Side-chain changes in an antibody Fv against a bacterial hydrolase

The starting design is an antibody Fv that sits against a largely helical face of 2-amino-thiazoline-4-carboxylic acid hydrolase from Alphaproteobacteria. However plausible, all structures and binding effects described here are computed, not measured.

Target: MNVLEDYMVDPRLSLLDKTRIQAQVLVPVLRALRVELGKEKADAIVKQALRDWSKQLFADVGGRVEGSARRKWAAMHTALADVTEREVKVEMRRHDKEALEFDVTHCRFAEFFRALGEPELGALLVCATDFDIVAAGGSEVSLSRDQTLMQGAPSCTFRYAFAPRS

Starting design: VH: QVQLVQSGAEVKKPGASVKVSCKASGYTFTKYYIHWVRQAPGQGLEWMGYIDPEKGTTKYNEKFKGKATMTSDTSASTAYMELSSLRSDDTAVYYCARSLPSPIQEFDYWGQGTTVTVSS VL: DIVMTQSPSTLSASVGDRVTITCKASQSYYRVVAWYQQKPGKAPKLLISDSYDLESGVPSRFSGSGSGTEFTLTISSLQPDDFATYFCQQSYKGVFTFGQGTKLEIK

A model of the two together, with the target as the first chain:
């Protein structure tokens, strides 16, 4: 069983395909809201809705995975890595009992949303979910990520830290 | 106490079939996959497949498709593996083992193993 | 297909030695491995999960490390009880693969 089953919707679609379908529906709605309400207000409403949805989704996924907080995170992280391996290019920096650190130097999600002119929506649908997965795993794992390709930086700098095991 | 207890050793002739059982206790049977792992005499470990007892769905190593059939009985907390059309090279110890239903897949508890000997 | 290549296949060592067993995957850059110990006639026993986490009851002389495609199991000071066969294991998209094993023998 893929622990991201509810997130994937259909296992025959890539995560990128699913994300493109989401964007096809959300972008016209977002742009209509911007016309009616102004960009700042429209974007704030959409941000809040998507953040609430994603947080709850991954809280529910994490609740179905048995084990420690660290193992819940690892299960979700590995499932995500499996479904994105052809969409991102990764350069490993460090992996040991205290940390997992890597850079994403190419990302097809960032390519898509930036070409669409909606990198902020892409950040909400894709990039922010990495923090929701950490939160669903609990306090044993933390993530810092100071820059992303979606935001126009040259890489995404993933820096996970693991609490000591007791 | 998590425990997996397997059925006893089997001696079979070529062409027969065998069904090995793996009875689970000490945990919620439907919350974990049951895997089957083969070890031929003097050889390493070879993953054969798993069953998800909650959904009844299976995944097989391609090598064992058509050879192995994995089932479970949730009311008895027991997994089964049937090997068909036995050949002498099916002689091995067969282990059951459990994992979380996730892509992070260590086998934290193992059955004691069932020796299947295929000889004429 | 994922291939897990263990080295060495056989390792001769004395009590008190530091030993290292290496496991290399043909693919993976975020993967973790599990390590198992198997004594003759016994089921494998999980020693290390997530490449580096000792299972409960496993002596602290065992440690795991590694990243990308290369992972190690280290025994810092070999004890008589440690002579066994060791296996690494990885999963990838629901397919599970063991290394071929390393037999650790008394020198």
């Amino acid at each position: 069983m893929n622990v991201l089953e509810d997130y994937m919707v259909d296992p025959r679609l890539s995560l990128l395909d699913k994300t493109r379908i989401q964007a096809q529906v959300l972008v016209p709605v977002l742009r209509a809201l911007r016309v009616e309400l102004g960009k700042e207000k429209a974007d704030a409403i959409v941000k809040q809705a998507l953040r609430d949805w994603s947080k709850q989704l991954f809280a529910d996924v994490g609740g179905r995975v048995e084990g420690s907080a660290r193992r819940k995170w690892a299960a979700m992280h590995t499932a995500l890595a499996d479904v994105t391996e052809r969409e991102v290019k990764v350069e490993m920096r460090r992996h040991d009992k205290e940390a997992l650190e890597f850079d994403v130097t190419h990302c097809r999600f960032a390519e898509f949303f930036r070409a669409l002119g909606e990198p902020e929506l892409g950040a909400l649908l894709v990039c922010a979910t990495d923090f929701d997965i950490v939160a669903a795993g609990g306090s044993e794992v933390s993530l810092s990520r100071d820059q992303t390709l979606m935001q126009g930086a040259p890489s995404c700098t993933f820096r996970y830290a693991f609490a000591p095991r007791s | 106490q998590v425990q997996l207890v397997q059925s006893g050793a089997e001696v079979k002739k070529p062409g027969a079939s065998v069904k090995v059982s793996c009875k689970a206790s000490g945990y919620t049977f439907t919350k974990y996959y049951i895997h089957w792992v083969r070890q031929a005499p003097g050889q390493g470990l070879e993953w054969m497949g798993y069953i998800d007892p909650e959904k009844g769905t299976t995944k097989y190593n391609e090598k064992f498709k058509g050879k192995a059939t994995m089932t479970s009985d949730t009311s008895a907390s027991t997994a089964y593996m049937e090997l068909s059309s036995l050949r002498s090279d099916d002689t091995a110890v067969y282990y059951c083992a459990r994992s979380l239903p996730s892509p992070i897949q260590e086998f934290d508890y193992w059955g004691q193993g069932t020796t299947v000997t295929v000889s004429s | 297909d994922i291939v897990m290549t263990q080295s060495p296949s056989t390792l001769s060592a004395s009590v008190g030695d530091r030993v290292t067993i290496t496991c290399k995957a043909s693919q993976s850059y975020y993967r973790v491995v599990a390590w198992y110990q198997q004594k003759p006639g016994k089921a494998p026993k999980l020693l290390i999960s997530d490449s580096y986490d000792l299972e409960s009851g496993v002596p602290s002389r065992f440690s795991g490390s590694g990243s990308g495609t290369e992972f190690t199991l280290t025994i810092s000071s070999l004890q008589p009880d440690d002579f066994a066969t060791y296996f690494c294991q990885q999963s990838y998209k629901g397919v599970f693969t063991f290394g071929q094993g390393t037999k650790l023998e008394i020198k």

Numbering is sequential along each chain, and residues without a VH or VL label belong to the target. In CDR-H3, VH P103 and VH I104 cover target A74, A75, T78 and A79, while VH E106 pairs with R71. VL R31 and VL K93 form salt bridges with target D82 and E85, respectively, and VL Y52 rests on D96 and K97. Each round alters the reference, meaning the best design so far.

Round 1 makes the change VL R31K, replacing the arginine paired with target D82. Predicted binding deteriorates, and the starting design remains the reference. The variant cannot be placed reliably. Since lysine keeps the charge, arginine's reach or its forked hydrogen-bonding group may matter.

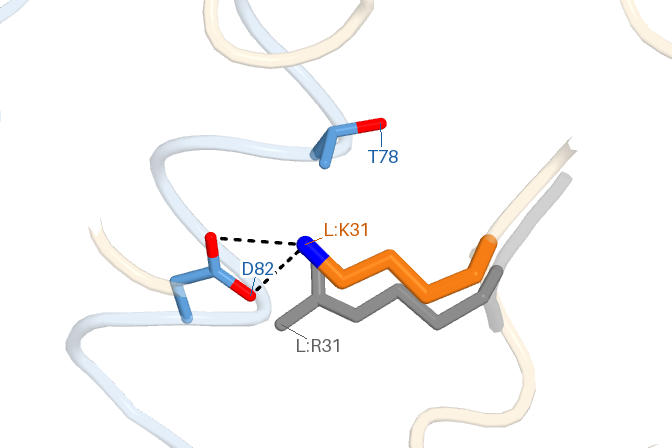
VL R31K is shown near target T78 and D82, with the old side chain gray, the new one orange and target residues blue. Each close-up shows one of several predicted models, with close polar atoms joined by dashes; some don't hold up in repeat predictions, and the text doesn't count them.

Round 2 tries VL Y52F, removing the hydroxyl from the ring on target D96 and K97. Predicted affinity goes up, and this variant becomes the reference. Phenylalanine keeps both contacts and adds H95, while VH P103 gains A75. The less polar ring probably settles more easily against these side chains.

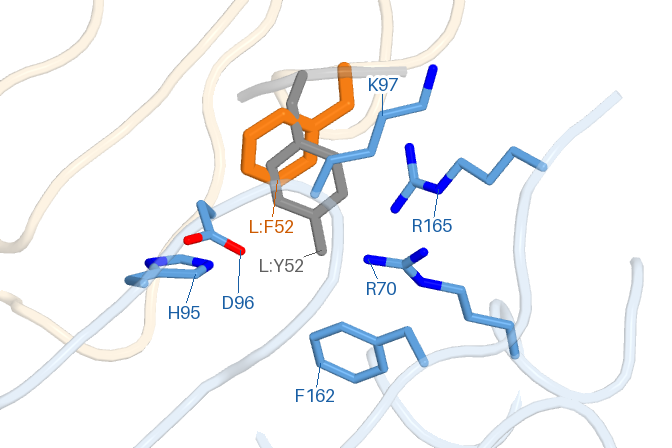
VL Y52F is shown with target H95, D96 and K97.

Round 3 combines VL F52L, at the ring on target H95, D96 and K97, with VL G94A, at a glycine that grazes M1. With both introduced, binding is expected to weaken, so neither is kept. Leucine loses H95, alanine makes no lasting contact, and VH P103 leaves T78. A flat ring may fit better than a branched chain, though either change could be responsible.

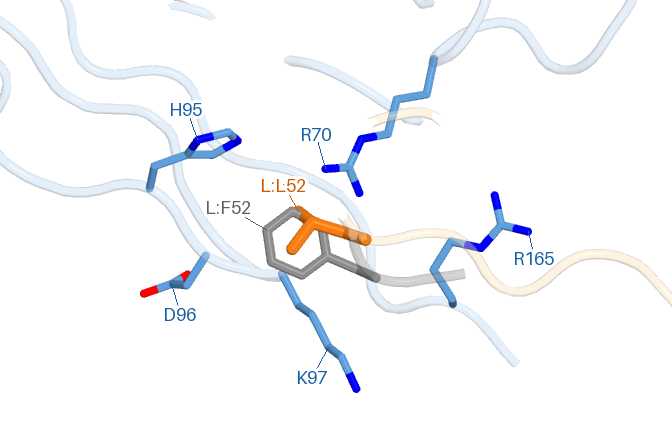
VL F52L is shown with target H95, D96 and K97.

Round 4 brings together VH I104F, VL F52Q and VL Y92V. The isoleucine covers target A74, A75 and T78, the phenylalanine lies along H95 to K97, and the tyrosine hydrogen-bonds to E85. Modelled binding deteriorates sharply, and the reference stands. No dependable pose emerges, so crowding at the helix and loss of ring packing are only possible explanations.

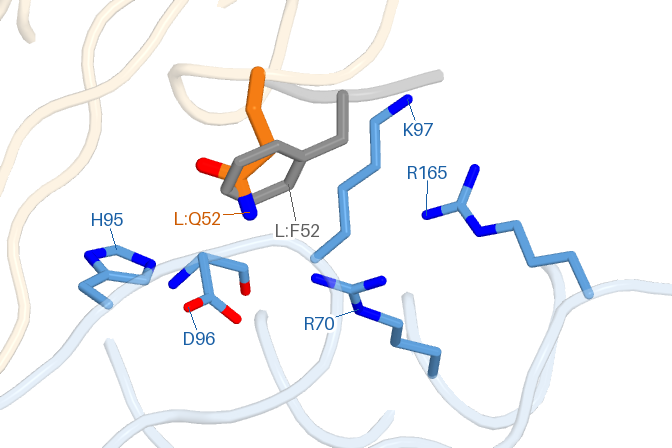
VL F52Q is shown near target H95, D96 and K97.

Round 5 tests VH E106G, removing a salt bridge to target R71. Computed affinity is about level, and the reference keeps its glutamate. Glycine makes no stable contact, but VH I104 now meets R71 and VL Y30 meets T78, which may offset the loss.

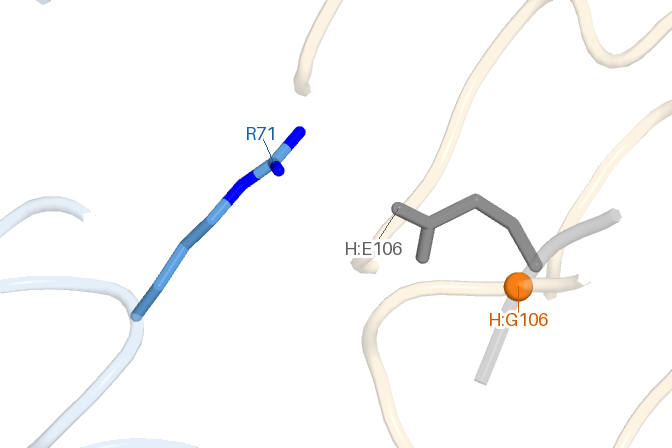
VH E106G is shown with target R71.

Round 6 introduces VH L100E where leucine leans on target E66. With this change, binding is expected to improve, and the reference takes it up. The glutamate only brushes V65, E66, G67 and R71, while VL D53 gains a salt bridge to R70. An acid plausibly suits the neighborhood of R71, although such light contacts do not fully explain the gain.

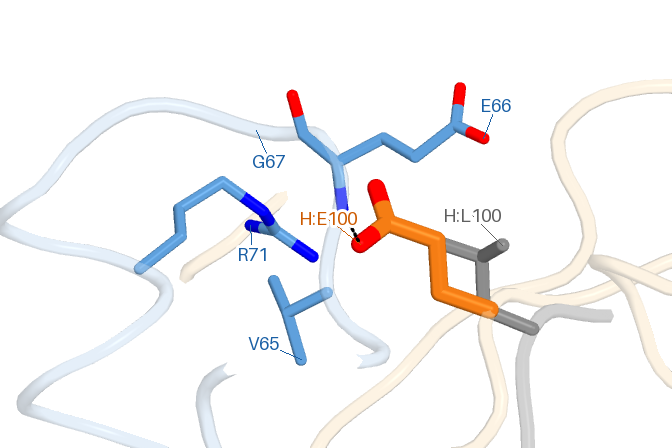
VH L100E is shown with target V65, E66, G67 and R71.

Round 7 applies VL Y92R to the tyrosine that lies against target E85 and hydrogen-bonds to it. Predicted binding remains comparable, and the change is set aside. Arginine forms a salt bridge with E85, but VL D53 loses its bridge to R70, suggesting a roughly even trade.

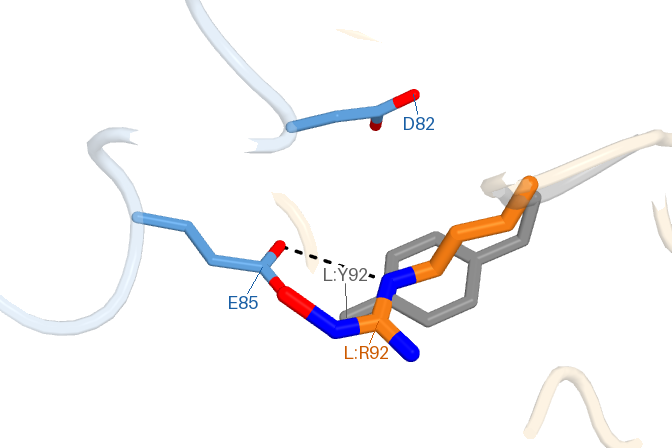
VL Y92R is shown with target D82 and E85.

Round 8 pairs VH S102L with VL Y30S. The old serine skims target V65 and A75, whereas the tyrosine nestles against W73, H77 and L100. Predicted affinity drops steeply, and both changes are discarded. The leucine grazes M1 and V3, and the new serine scarcely reaches A81, M92 and H95. Lost aromatic packing is a likely cause, though it is not tested alone.

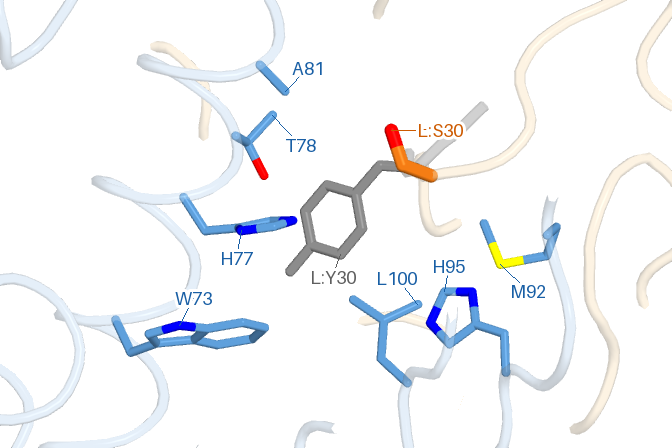
VL Y30S is shown with target W73, H77, M92 and L100.

Round 9 makes VH K31Y, VH I104T and VL Y29W. The lysine pairs with target E66, the isoleucine covers A74 and T78, and the tyrosine touches V90. With all three introduced, binding is expected to weaken greatly, so the reference holds. There is no trustworthy pose to interpret. A lost salt bridge, a polar group on the helix or a larger ring could each contribute.

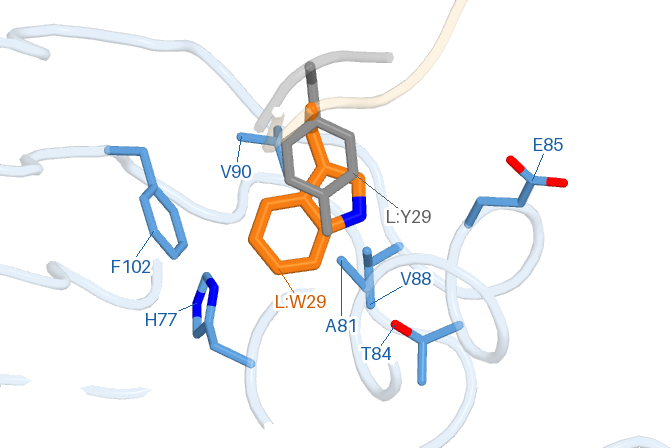
VL Y29W is shown near target A81, E85 and V90.

Round 10 combines VL Y29W with VH P101F, replacing residues that rest on target V90 and R64, respectively. Modelled binding deteriorates severely, and neither is retained. Tryptophan contacts A81, V90 and F102, while the phenylalanine only skims R64 and its surroundings. Losing proline's constraint on CDR-H3 may be costly, but the bulky tryptophan could also be at fault.

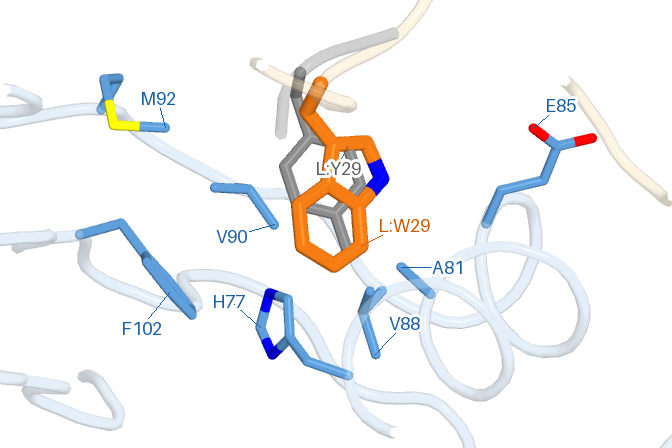
VL Y29W is shown with target A81, V90 and F102.

Round 11 introduces VH F107L and VL F96L at two phenylalanines with no persistent target contact. Computed affinity rises, and both enter the reference. The leucines also stay clear of the target, although VL Y30 gains contact with M92. Direct contacts do not explain the result; the smaller side chains may let neighboring loops settle differently.

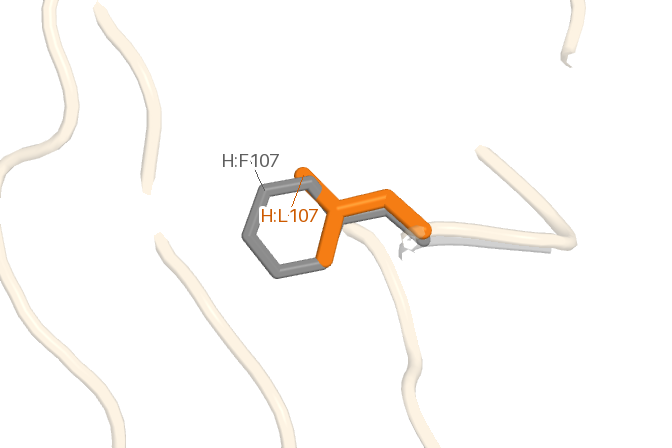
VH F107L is shown with no target residue close enough to draw.

Round 12 tests VH P101E at the proline lying against target R64. With glutamate there, binding is expected to weaken, so proline stays. The glutamate finds no steady partner, and VH D52 and VH E54 lose their salt bridges to R64. Proline's shape seems to matter more here than a complementary charge.

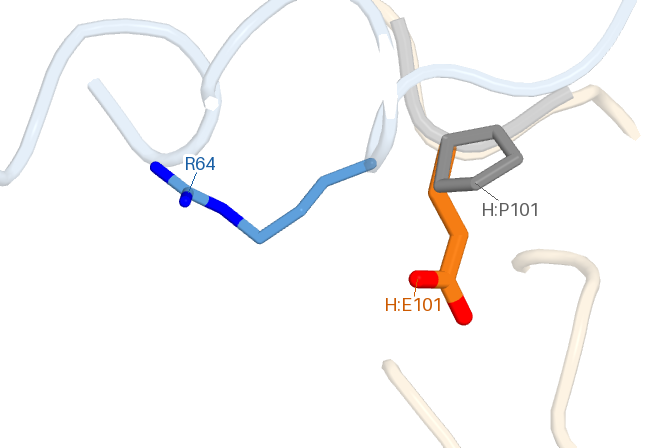
VH P101E is shown with target R64.

Round 13 makes VL F52K at the ring spanning target H95, D96 and K97. Predicted binding deteriorates greatly, and phenylalanine is retained. The variant has no reliable pose. Lysine presumably gives up ring packing while bringing a positive charge close to target K97 and R70.

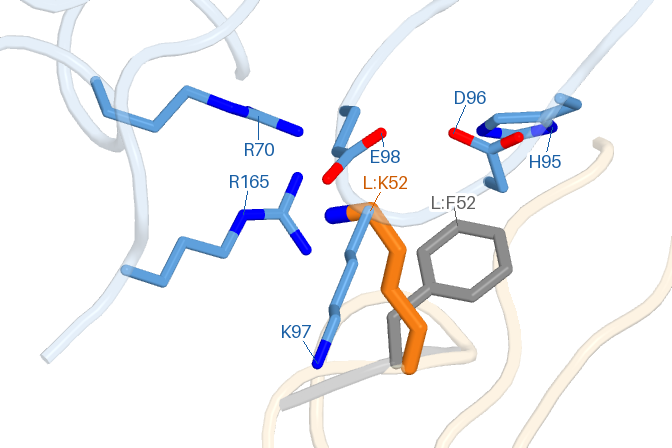
VL F52K is laid onto the earlier design's pose, near target R70, H95, D96 and K97.

Round 14 couples VH E100S with VH P101D. In the reference, the glutamate now pairs with target R71 and hydrogen-bonds to the E66 backbone, while the proline meets R64. Predicted affinity falls a long way, and both changes are dropped. The new residues make only glancing contacts, and the salt bridges to R64 vanish again. Losing the R71 pairing probably compounds the loss of proline.

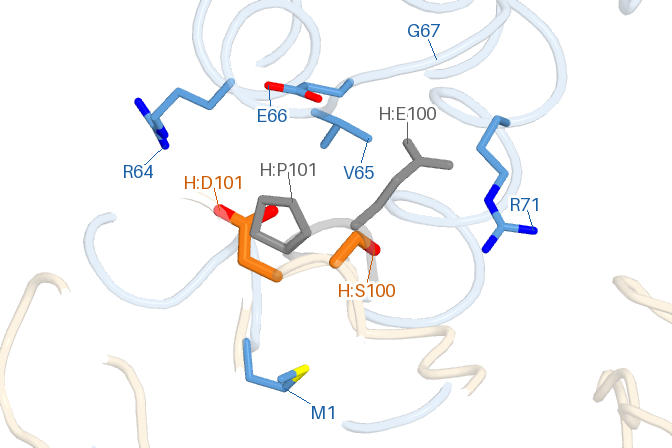
VH E100S and VH P101D are shown with target R64, E66 and R71.

Round 15 joins VH P103L to VL R31Y. The proline sits on target A75, T78 and A79, and the arginine bridges D82 and E85. With this pair introduced, binding is expected to be far weaker, leaving the reference unchanged. The variant cannot be positioned with confidence. Disturbed helix packing and lost charge pairing are both plausible causes.

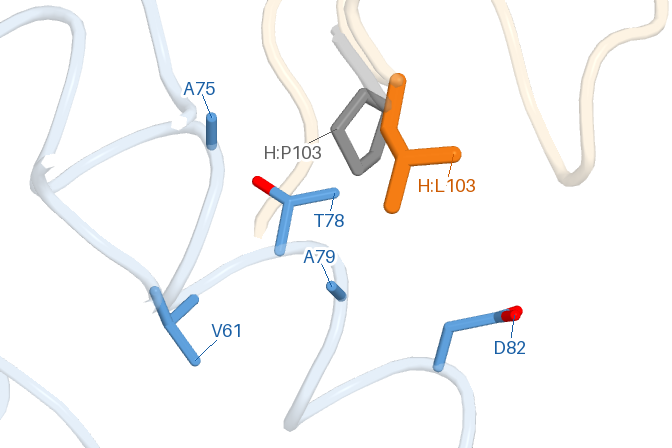
VH P103L is shown near target A75, T78 and A79.

Round 16 makes VH E106D, VL Y29D and VL Y92H. The glutamate pairs with target R71, VL Y29 contacts A81, E85 and V90, and VL Y92 hydrogen-bonds to E85. Modelled binding improves, and all three join the reference. VH D106 keeps the salt bridge, while VL D29 and VL H92 touch the target only lightly. VL R31 gains A81, VL V32 gains A74 and VH I104 trades T78 for A75, though the bridges to R64 are lost. Smaller side chains may let the Fv sit differently on the helix, but no single change can be credited.

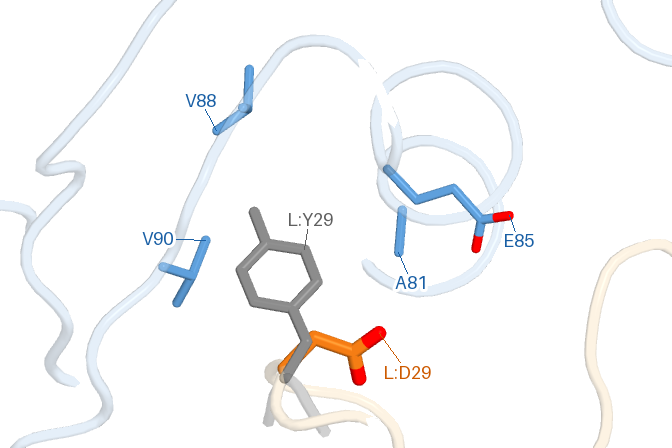
VL Y29D is shown with target A81, E85, V88 and V90.

This reference is the best design overall, with predicted binding far better than at the start and a confidently modelled interface. It carries L100E, E106D and F107L in VH, and Y29D, Y52F, Y92H and F96L in VL.

Final design: VH: QVQLVQSGAEVKKPGASVKVSCKASGYTFTKYYIHWVRQAPGQGLEWMGYIDPEKGTTKYNEKFKGKATMTSDTSASTAYMELSSLRSDDTAVYYCARSEPSPIQDLDYWGQGTTVTVSS VL: DIVMTQSPSTLSASVGDRVTITCKASQSDYRVVAWYQQKPGKAPKLLISDSFDLESGVPSRFSGSGSGTEFTLTISSLQPDDFATYFCQQSHKGVLTFGQGTKLEIK

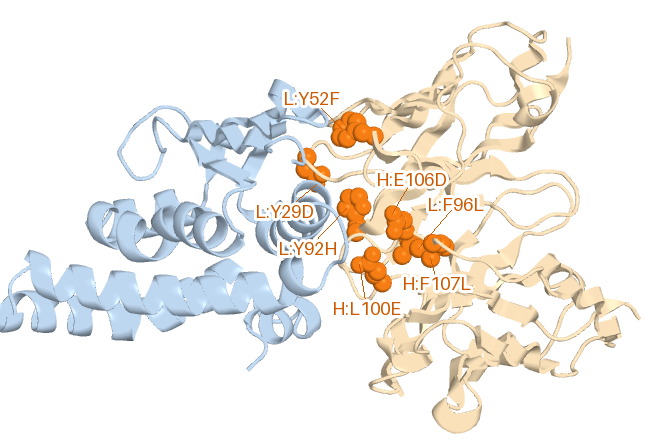
The whole final complex is shown with the target pale blue, the binder pale orange and side chains that differ from the start as orange spheres.

Against this target, the predictions favor compact nonpolar residues at VH 103 and VH 104 on the helix from A74 to A79, tyrosine at VL 30 against the patch around H77, M92 and L100, and phenylalanine at VL 52 along H95 to K97. Around this packing, they favor acids near target R71, more clearly at VH 100 than at VH 106, with arginine at VL 31 and lysine at VL 93 facing D82 and E85. Support for VH 103, VH 104, VL 30 and VL 93 comes only from contacts or combined changes.

Smaller residues are favored at VH 107 and VL 96 together, and are accommodated at VL 29 and VL 92 alongside VH D106. The predictions argue against replacing VH P101, removing the ring at VL 52, or treating lysine as equivalent to arginine at VL 31.